# Nanobody mutations against a Pinctada imbricata protein

The target is an RNase H type-1 domain-containing protein from Pinctada imbricata.

Target sequence: MQALTGSLAFICKALPAGRAFCRRFYDSLSSASKPFHRIRITRELKEDIEIWLTFLENYNGSTPFPDPLWVPNNALCLASDSAGSFGCGVIFKNLWAYMSWPEEWSSDIRRDLTYLELVPVALAIHIWGESLQSSKIVMQVDNLAVVHILNNKTSKSPRVMSLLRPLLQNLLQFNIQLHCMHVPGYTNVIADAISRFQWDTFRQVAPHADFYPCQIPSQFWPSLSLL

Starting nanobody, numbered sequentially along the chain: QVQLQESGGGLVQAGGSLKLSCTASGLTFSRTPMGWFRQIARKKREFVASIDPTGRFTNYLDSVKGRFIISRDDAKNTLYLQMNSLKPEDTAVYYCAAQRYGAPSNDEENYHYWGQGTQVTVSS

Predicted complex (target, then binder):
Amino acid sequence: MQALTGSLAFICKALPAGRAFCRRFYDSLSSASKPFHRIRITRELKEDIEIWLTFLENYNGSTPFPDPLWVPNNALCLASDSAGSFGCGVIFKNLWAYMSWPEEWSSDIRRDLTYLELVPVALAIHIWGESLQSSKIVMQVDNLAVVHILNNKTSKSPRVMSLLRPLLQNLLQFNIQLHCMHVPGYTNVIADAISRFQWDTFRQVAPHADFYPCQIPSQFWPSLSLL
Amino acid sequence: QVQLQESGGGLVQAGGSLKLSCTASGLTFSRTPMGWFRQIARKKREFVASIDPTGRFTNYLDSVKGRFIISRDDAKNTLYLQMNSLKPEDTAVYYCAAQRYGAPSNDEENYHYWGQGTQVTVSS
């Protein structure tokens, strides 16, 4: 366990997306008191190991690495926002999507603004990931914690990690390099209007957007329903 | 407990009209995306129409566009499907469906609550 985690930490310097799948190893190690202590392999830890095995089996030296001099490409910019009482929205050029929050979500989840604002980021990749294959994209959000989490590809929050892992798996599958950029909330007017279902305001601030939102493909909700 | 109850089915001649209703309870209807599906005998269930919580965004199966109109009345917690210019191939059991979250969808996997269905039979 310790030797494997050390090797993965070294690889994560070259491929930061791997940090999301190392968290459970670090958590397991922090609970061990001795080098030979047996570590219980949970279903979640097994899933992380299996993702790494798949990655290593397919690694050929051409896997995308983070560009330390990332420069935004305005043609590939998306914006997202969330509103705790309504839902979330995301926009990419003329394409947009929204969804409502589950009615049964507790107040704890609805007050977790970091988690709520990560949801539309995952949604955007779920909807448009195939069309964005092998590209560098910029996601504009007005939550600094989300910017930090997405750019560092890890979080201490188990709720956030339950969303972040599927997101990062999709980014790896589609060969997408995602950079998250903070924008002031008052400038994120289009995504804000979508997230609040303010359709008349939305038409005024984004007259270029399609009249109908994009359909949400199936299976997105199983990864969110773990909460 | 969420309950969806369809009504308004029956026998109608080709070219005729029917209006289906679906009364919902146990959910906040005004925040709930809704849809209609149908099952033709010995076939898998297919999407017919969907409507978002605000009533602003609707989708239709291509073969029913222009003939069917989905609508909602939030004061009565009721979903409607107005079916005009009915054809024998529209004969099916029609199901009301609700999403627990999300936006209107053509995919039945996105619908979490289902009614018992109402039979619509269109004679030639």

Every structure and every change in binding here comes from computation, not measurement.

## CDR2 and CDR3 around target Y98

What do the binder mutations D52->S and D107->F do, given that the aspartates hydrogen-bond to target Y98 and S218, respectively? Predicted affinity falls sharply, and the starting design remains the template, the best design so far. No reliable complex emerges, so either lost bond could be responsible.

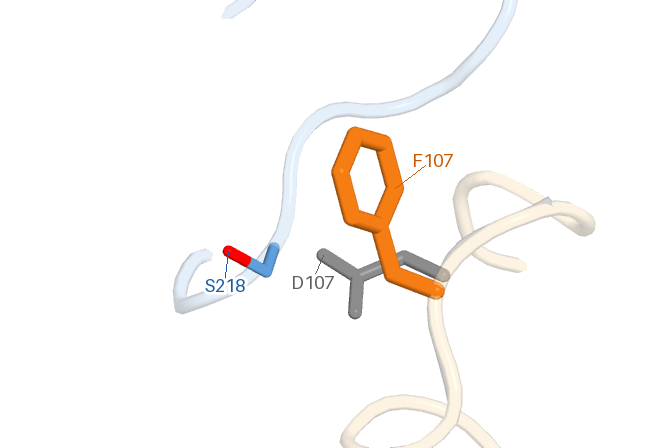
D107->F overlaid on the template's pose near target S218, with the old side chain gray, the new orange and the target blue. Throughout, dashed lines are the polar contacts of just the one model drawn; only those that persist from model to model count as bonds in the text.

What about P53->F and T58->I, where the binder only grazes target Y98 and Y212? Predicted binding is improved, and this variant becomes the template. F53 lies against target Y98, S100 and F197, and the I58 backbone hydrogen-bonds to Y212, although binder G102 loses its bonds to S100. The added aromatic contact may explain the gain, but neither mutation is tested alone.

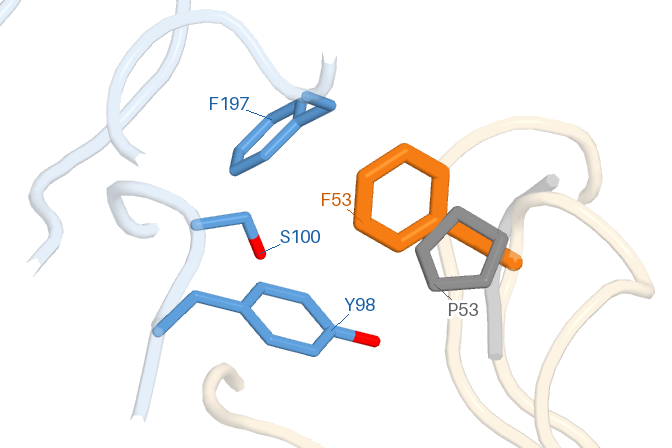
P53->F beside target Y98, S100 and F197.

How do D52->L, T54->K and I58->V fare, at positions that hydrogen-bond to target Y98, W199 and Y212, respectively? The variant is a far poorer predicted binder. It cannot be placed with confidence, perhaps because two short polar side chains give way to bulkier ones.

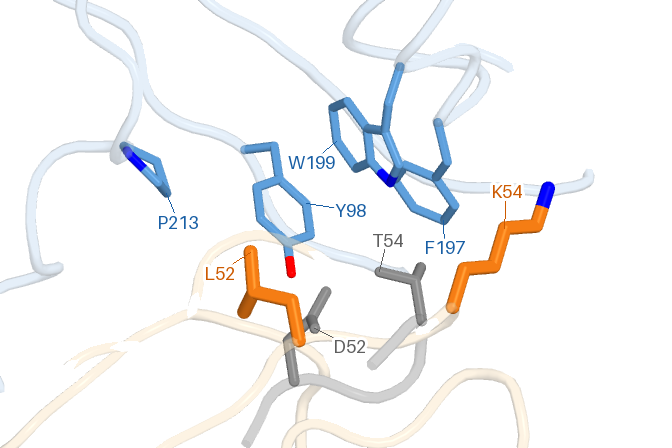
D52->L and T54->K among target Y98, F197, W199 and P213.

What follows from P104->F and N106->D, when both old residues brush target Q215 and the proline also skims Y98? Predicted affinity rises, and both mutations join the template. F104 rests on target Y98, Y212 and P213, while D106 hydrogen-bonds to Q215 through backbone and side chain. Binder G102 regains its bonds to target S100, and binder A103 shifts from Y98 to I216. Both packing and hydrogen bonding may contribute.

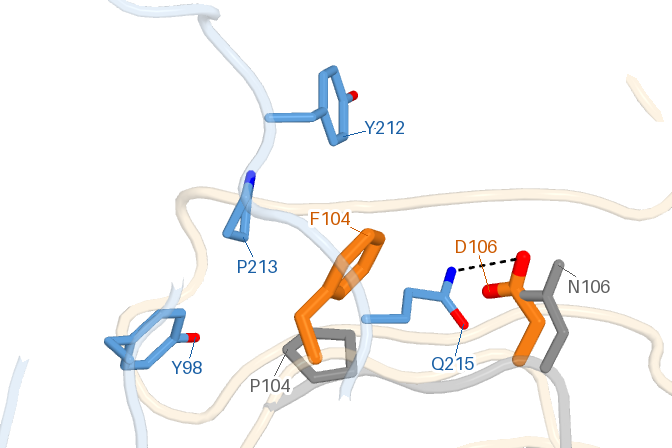
P104->F and N106->D with target Y98, Y212, P213 and Q215.

## The acidic loop and the aromatic patch

Do T32->Y, P33->S and E108->I matter, when none of these binder positions steadily touches the target? Together they make a better predicted binder, which becomes the template. Y32 presses against target E103 and hydrogen-bonds to it, and binder R31 now leans on E103 too, while A103 leaves target I216. S33 and I108 make no lasting contact, so the tyrosine is a plausible but unproven cause.

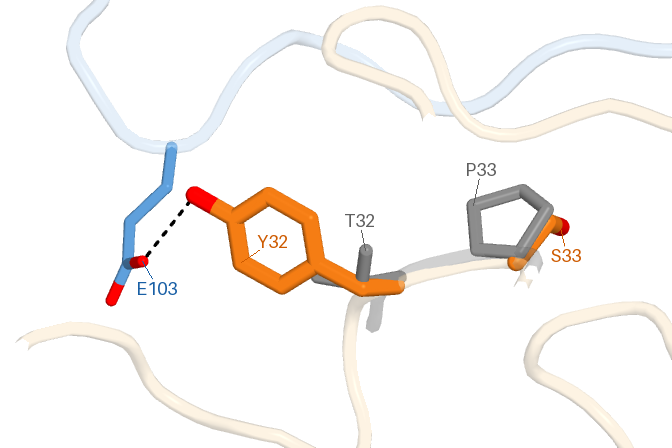
T32->Y and P33->S near target E103.

Binder F57 sits among target W96, Y98, W199, F211, Y212 and P213, the aromatic patch. R100 forms a salt bridge with target E104, and Y101 touches target M99, P102, W221 and L224. What happens with F57->Y, R100->D and Y101->D? Predicted binding is greatly reduced, with no dependable pose. Placing negative charges beside a glutamate and a nonpolar surface is probably costly, though the added hydroxyl may also interfere.

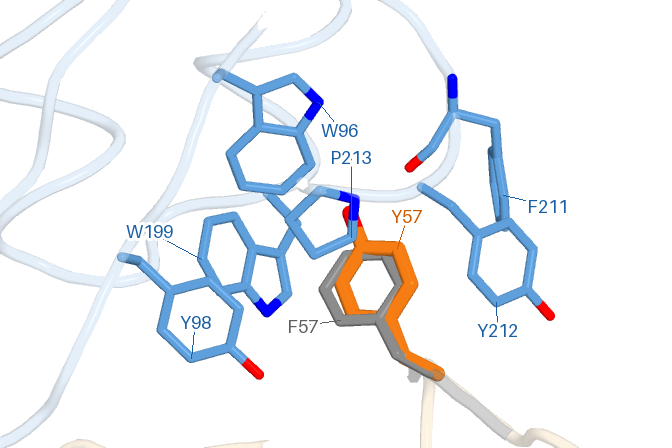
F57->Y overlaid on the template's pose among target W96, Y98, W199, F211, Y212 and P213.

What of D52->N, at the hydrogen bond to target Y98, paired with S105->A, which alters a faint contact with target Q215? Predicted affinity falls steeply, and the binder's placement is uncertain. Asparagine keeps aspartate's size and can still hydrogen-bond, which suggests that the charge matters, although the alanine could share the blame.

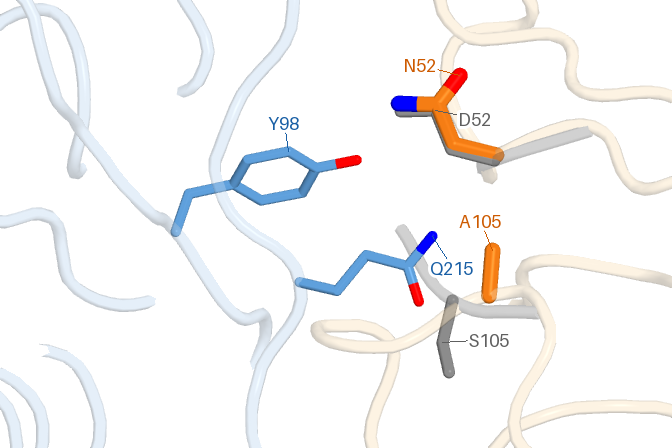
D52->N and S105->A overlaid on the template's pose beside target Y98 and Q215.

How does the binder respond to F57->N in the aromatic patch and D106->P at the hydrogen bonds to target Q215? It becomes a much poorer predicted binder, lacking a convincing pose. A small polar residue probably cannot replace the ring, and proline, with no backbone NH, may disturb CDR3.

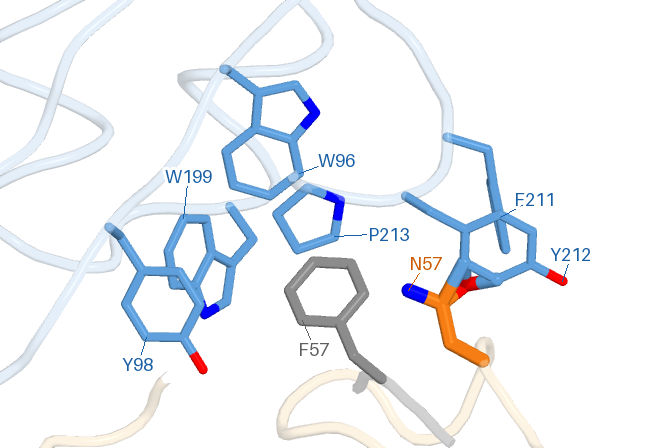
F57->N amid target W96, Y98, W199, F211, Y212 and P213.

And if the same positions, facing the patch and target Q215, take F57->I and D106->Q? Predicted binding is reduced, though less severely. I57 still reaches target Y98, W199 and P213 but misses W96, F211 and Y212, while Q106 keeps the backbone bond to Q215. Thinner coverage of the patch seems to outweigh contacts gained elsewhere.

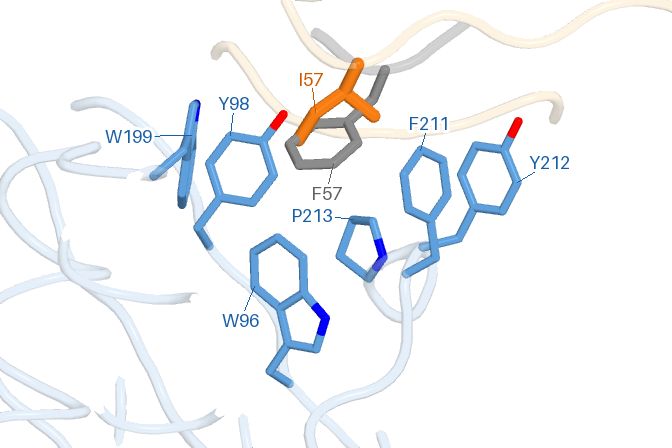
F57->I facing target W96, Y98, W199, F211, Y212 and P213.

## Around target S100 and W221

What comes of T54->V and G102->M, where the threonine hydrogen-bonds to target W199 and the glycine backbone to target S100? There is a large fall in predicted affinity. V54 scarcely reaches W199. M102 touches target S100, P102 and E103 but lacks the backbone bonds, and binder R31 and F53 lose some packing. Added bulk appears to be a poor substitute for these hydrogen bonds.

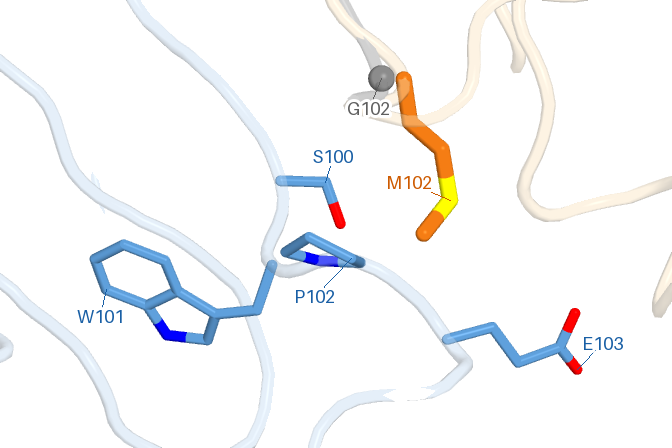
G102->M alongside target S100, W101, P102 and E103.

What is the effect of S105->D and Y113->T, at binder positions that lightly touch target Q215 and E104, respectively? Predicted binding is essentially unchanged, so the template stays. D105 hydrogen-bonds to target W221 and rests against it, while T113 has no steady partner. Binder I58 and D106 each lose a hydrogen bond, so gains and losses may cancel.

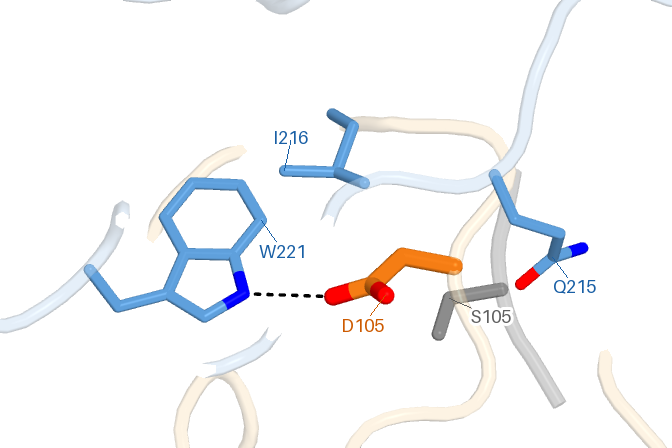
S105->D near target Q215, I216 and W221.

Binder R31 lies against target E103, close to the like-charged R110. What if R31->I accompanies D52->S, at the bond to target Y98? Predicted binding is strongly reduced, and no trustworthy complex forms. Any relief of repulsion is evidently insufficient. Every variant replacing D52 fares this way, which implicates the aspartate, although it is never mutated alone.

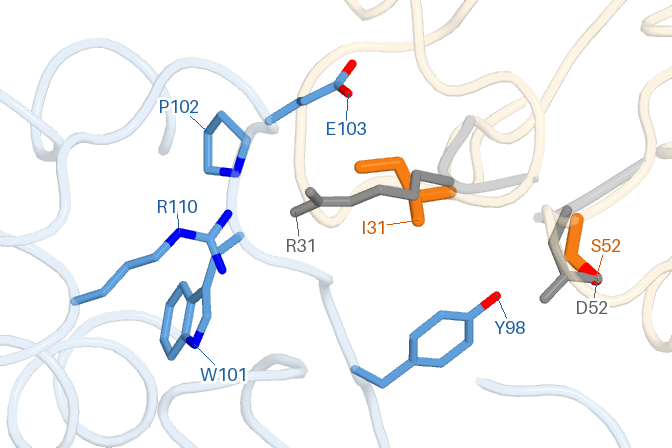
R31->I and D52->S overlaid on the template's pose with target Y98, W101, P102, E103 and R110.

How about R100->N, at the salt bridge to target E104, with N110->S, at hydrogen bonds to target W221 and the I216 backbone? Predicted affinity holds about level, and neither mutation is kept. The bridge and the I216 bond disappear, but S110 still bonds to W221. New contacts from binder A103 to target W221 and binder D107 to target S218 may compensate.

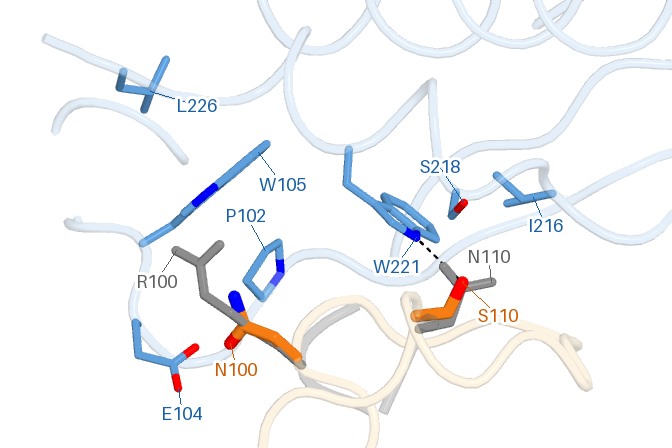
R100->N and N110->S with target P102, E104, I216, S218 and W221.

Binder L27 grazes target E103, Y101 covers the target's nonpolar surface around M99 and W221, and D106 bonds to target Q215. What do L27->P, Y101->V and D106->N bring? Predicted binding barely moves, leaving the template in place. V101 keeps target M99, P102 and W221 but loses L224, and N106 retains the backbone bond. At target E103, P27 remains marginal, binder R31 gains a salt bridge and T28 loses a backbone bond. A smaller nonpolar residue seems adequate at 101.

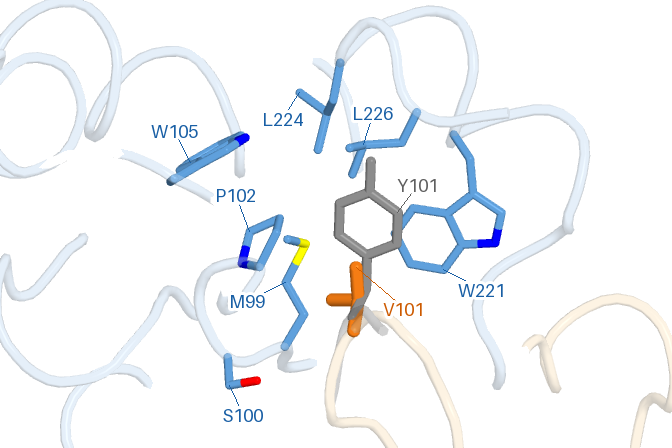
Y101->V beside target M99, P102, W221 and L224.

Where does Y101->I on that same surface lead, combined with N110->L at the bonds to target I216 and W221, and Y113->K at the fringe of target E104? The variant is a comparable predicted binder and is not carried forward. I101 contacts target M99 and W221, L110 contacts target S218 and W221, and K113 finds no steady partner. Nonpolar packing may stand in for the lost hydrogen bonds.

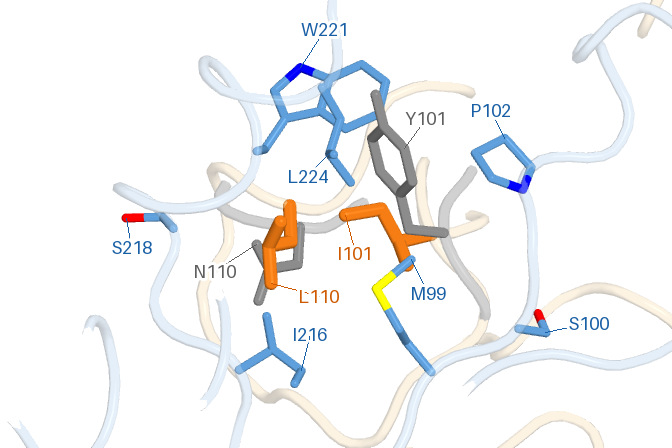
Y101->I and N110->L among target M99, P102, I216, S218, W221 and L224.

## Around target Y212

What results from F57->W in the aromatic patch and F104->W, whose old ring lies on target Y98, Y212, P213 and Q215? Predicted affinity is much the same, and the template stands. W57 reaches the same partners as before, while W104 loses Y98, and binder I58 and N110 each give up a contact. The larger rings apparently fit without engaging anything new.

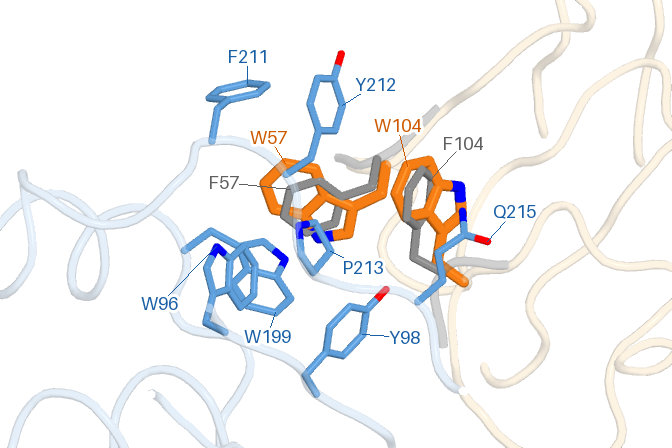
F57->W and F104->W with target W96, Y98, W199, F211, Y212, P213 and Q215.

Binder R56 rests on target W199 and forms a salt bridge with D200. What happens when R56->Y joins the reversions I58->T, at the backbone bond to target Y212, and F104->P, at the ring spanning target Y98 to Q215? Predicted binding is roughly unchanged, and the template is retained. Y56 lies against target W199 and F211, T58 only brushes Y212, and P104 keeps just Y98. The tyrosine may offset these losses, or I58 and F104 may have mattered less than the mutations they arrived with.

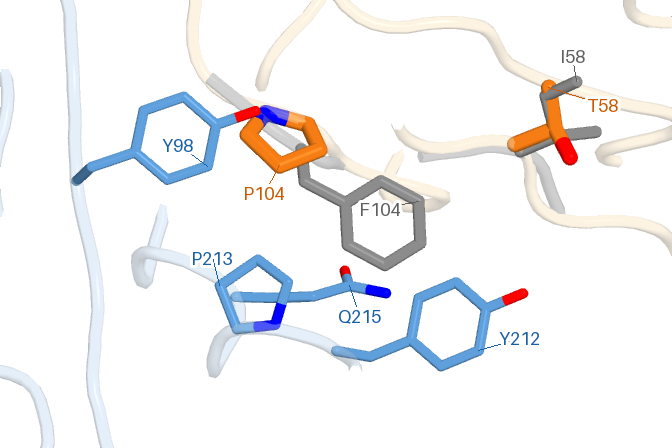
F104->P and I58->T near target Y98, Y212, P213 and Q215.

## The whole interface

The best design carries P53->F, T58->I, P104->F, N106->D, T32->Y, P33->S and E108->I, and is a far better predicted binder than the starting nanobody, with a confidently modelled interface.

Final sequence: QVQLQESGGGLVQAGGSLKLSCTASGLTFSRYSMGWFRQIARKKREFVASIDFTGRFINYLDSVKGRFIISRDDAKNTLYLQMNSLKPEDTAVYYCAAQRYGAFSDDIENYHYWGQGTQVTVSS

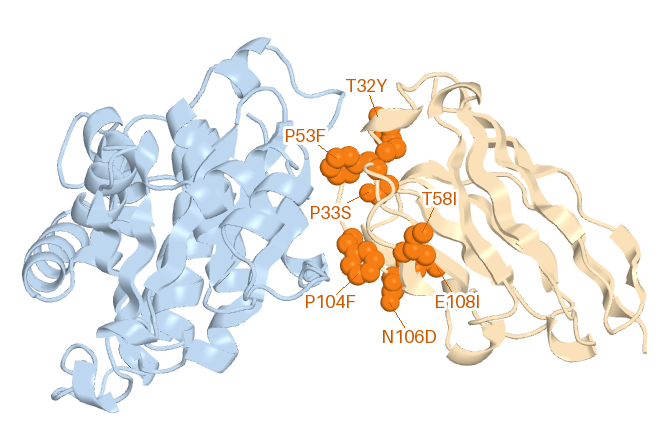
The final complex, with the target pale blue, the binder pale orange and side chains that differ from the start as orange spheres.

The predictions favor a binder that covers the target's aromatic patch with phenylalanine or tryptophan at 57, probably helped by a ring at 53. They also favor keeping the nearby hydrogen bonds: D52 to target Y98, T54 to target W199, and the G102 backbone to target S100. Tyrosine at 32, facing target E103, and aspartate at 106, facing target Q215, both accompany gains, and asparagine also appears acceptable at 106.

There is more latitude at binder 101, where tyrosine, valine and isoleucine all serve, and at 56, 58, 104, 110 and 113. Even the salt bridges from R56 and R100 seem replaceable. The mutations to avoid are those that replace D52, remove the ring at 57, put acids at 100 and 101, introduce proline at 106, or trade the hydrogen bonds at 54 and 102 for nonpolar side chains. Since every variant combines mutations, each of these preferences remains an inference.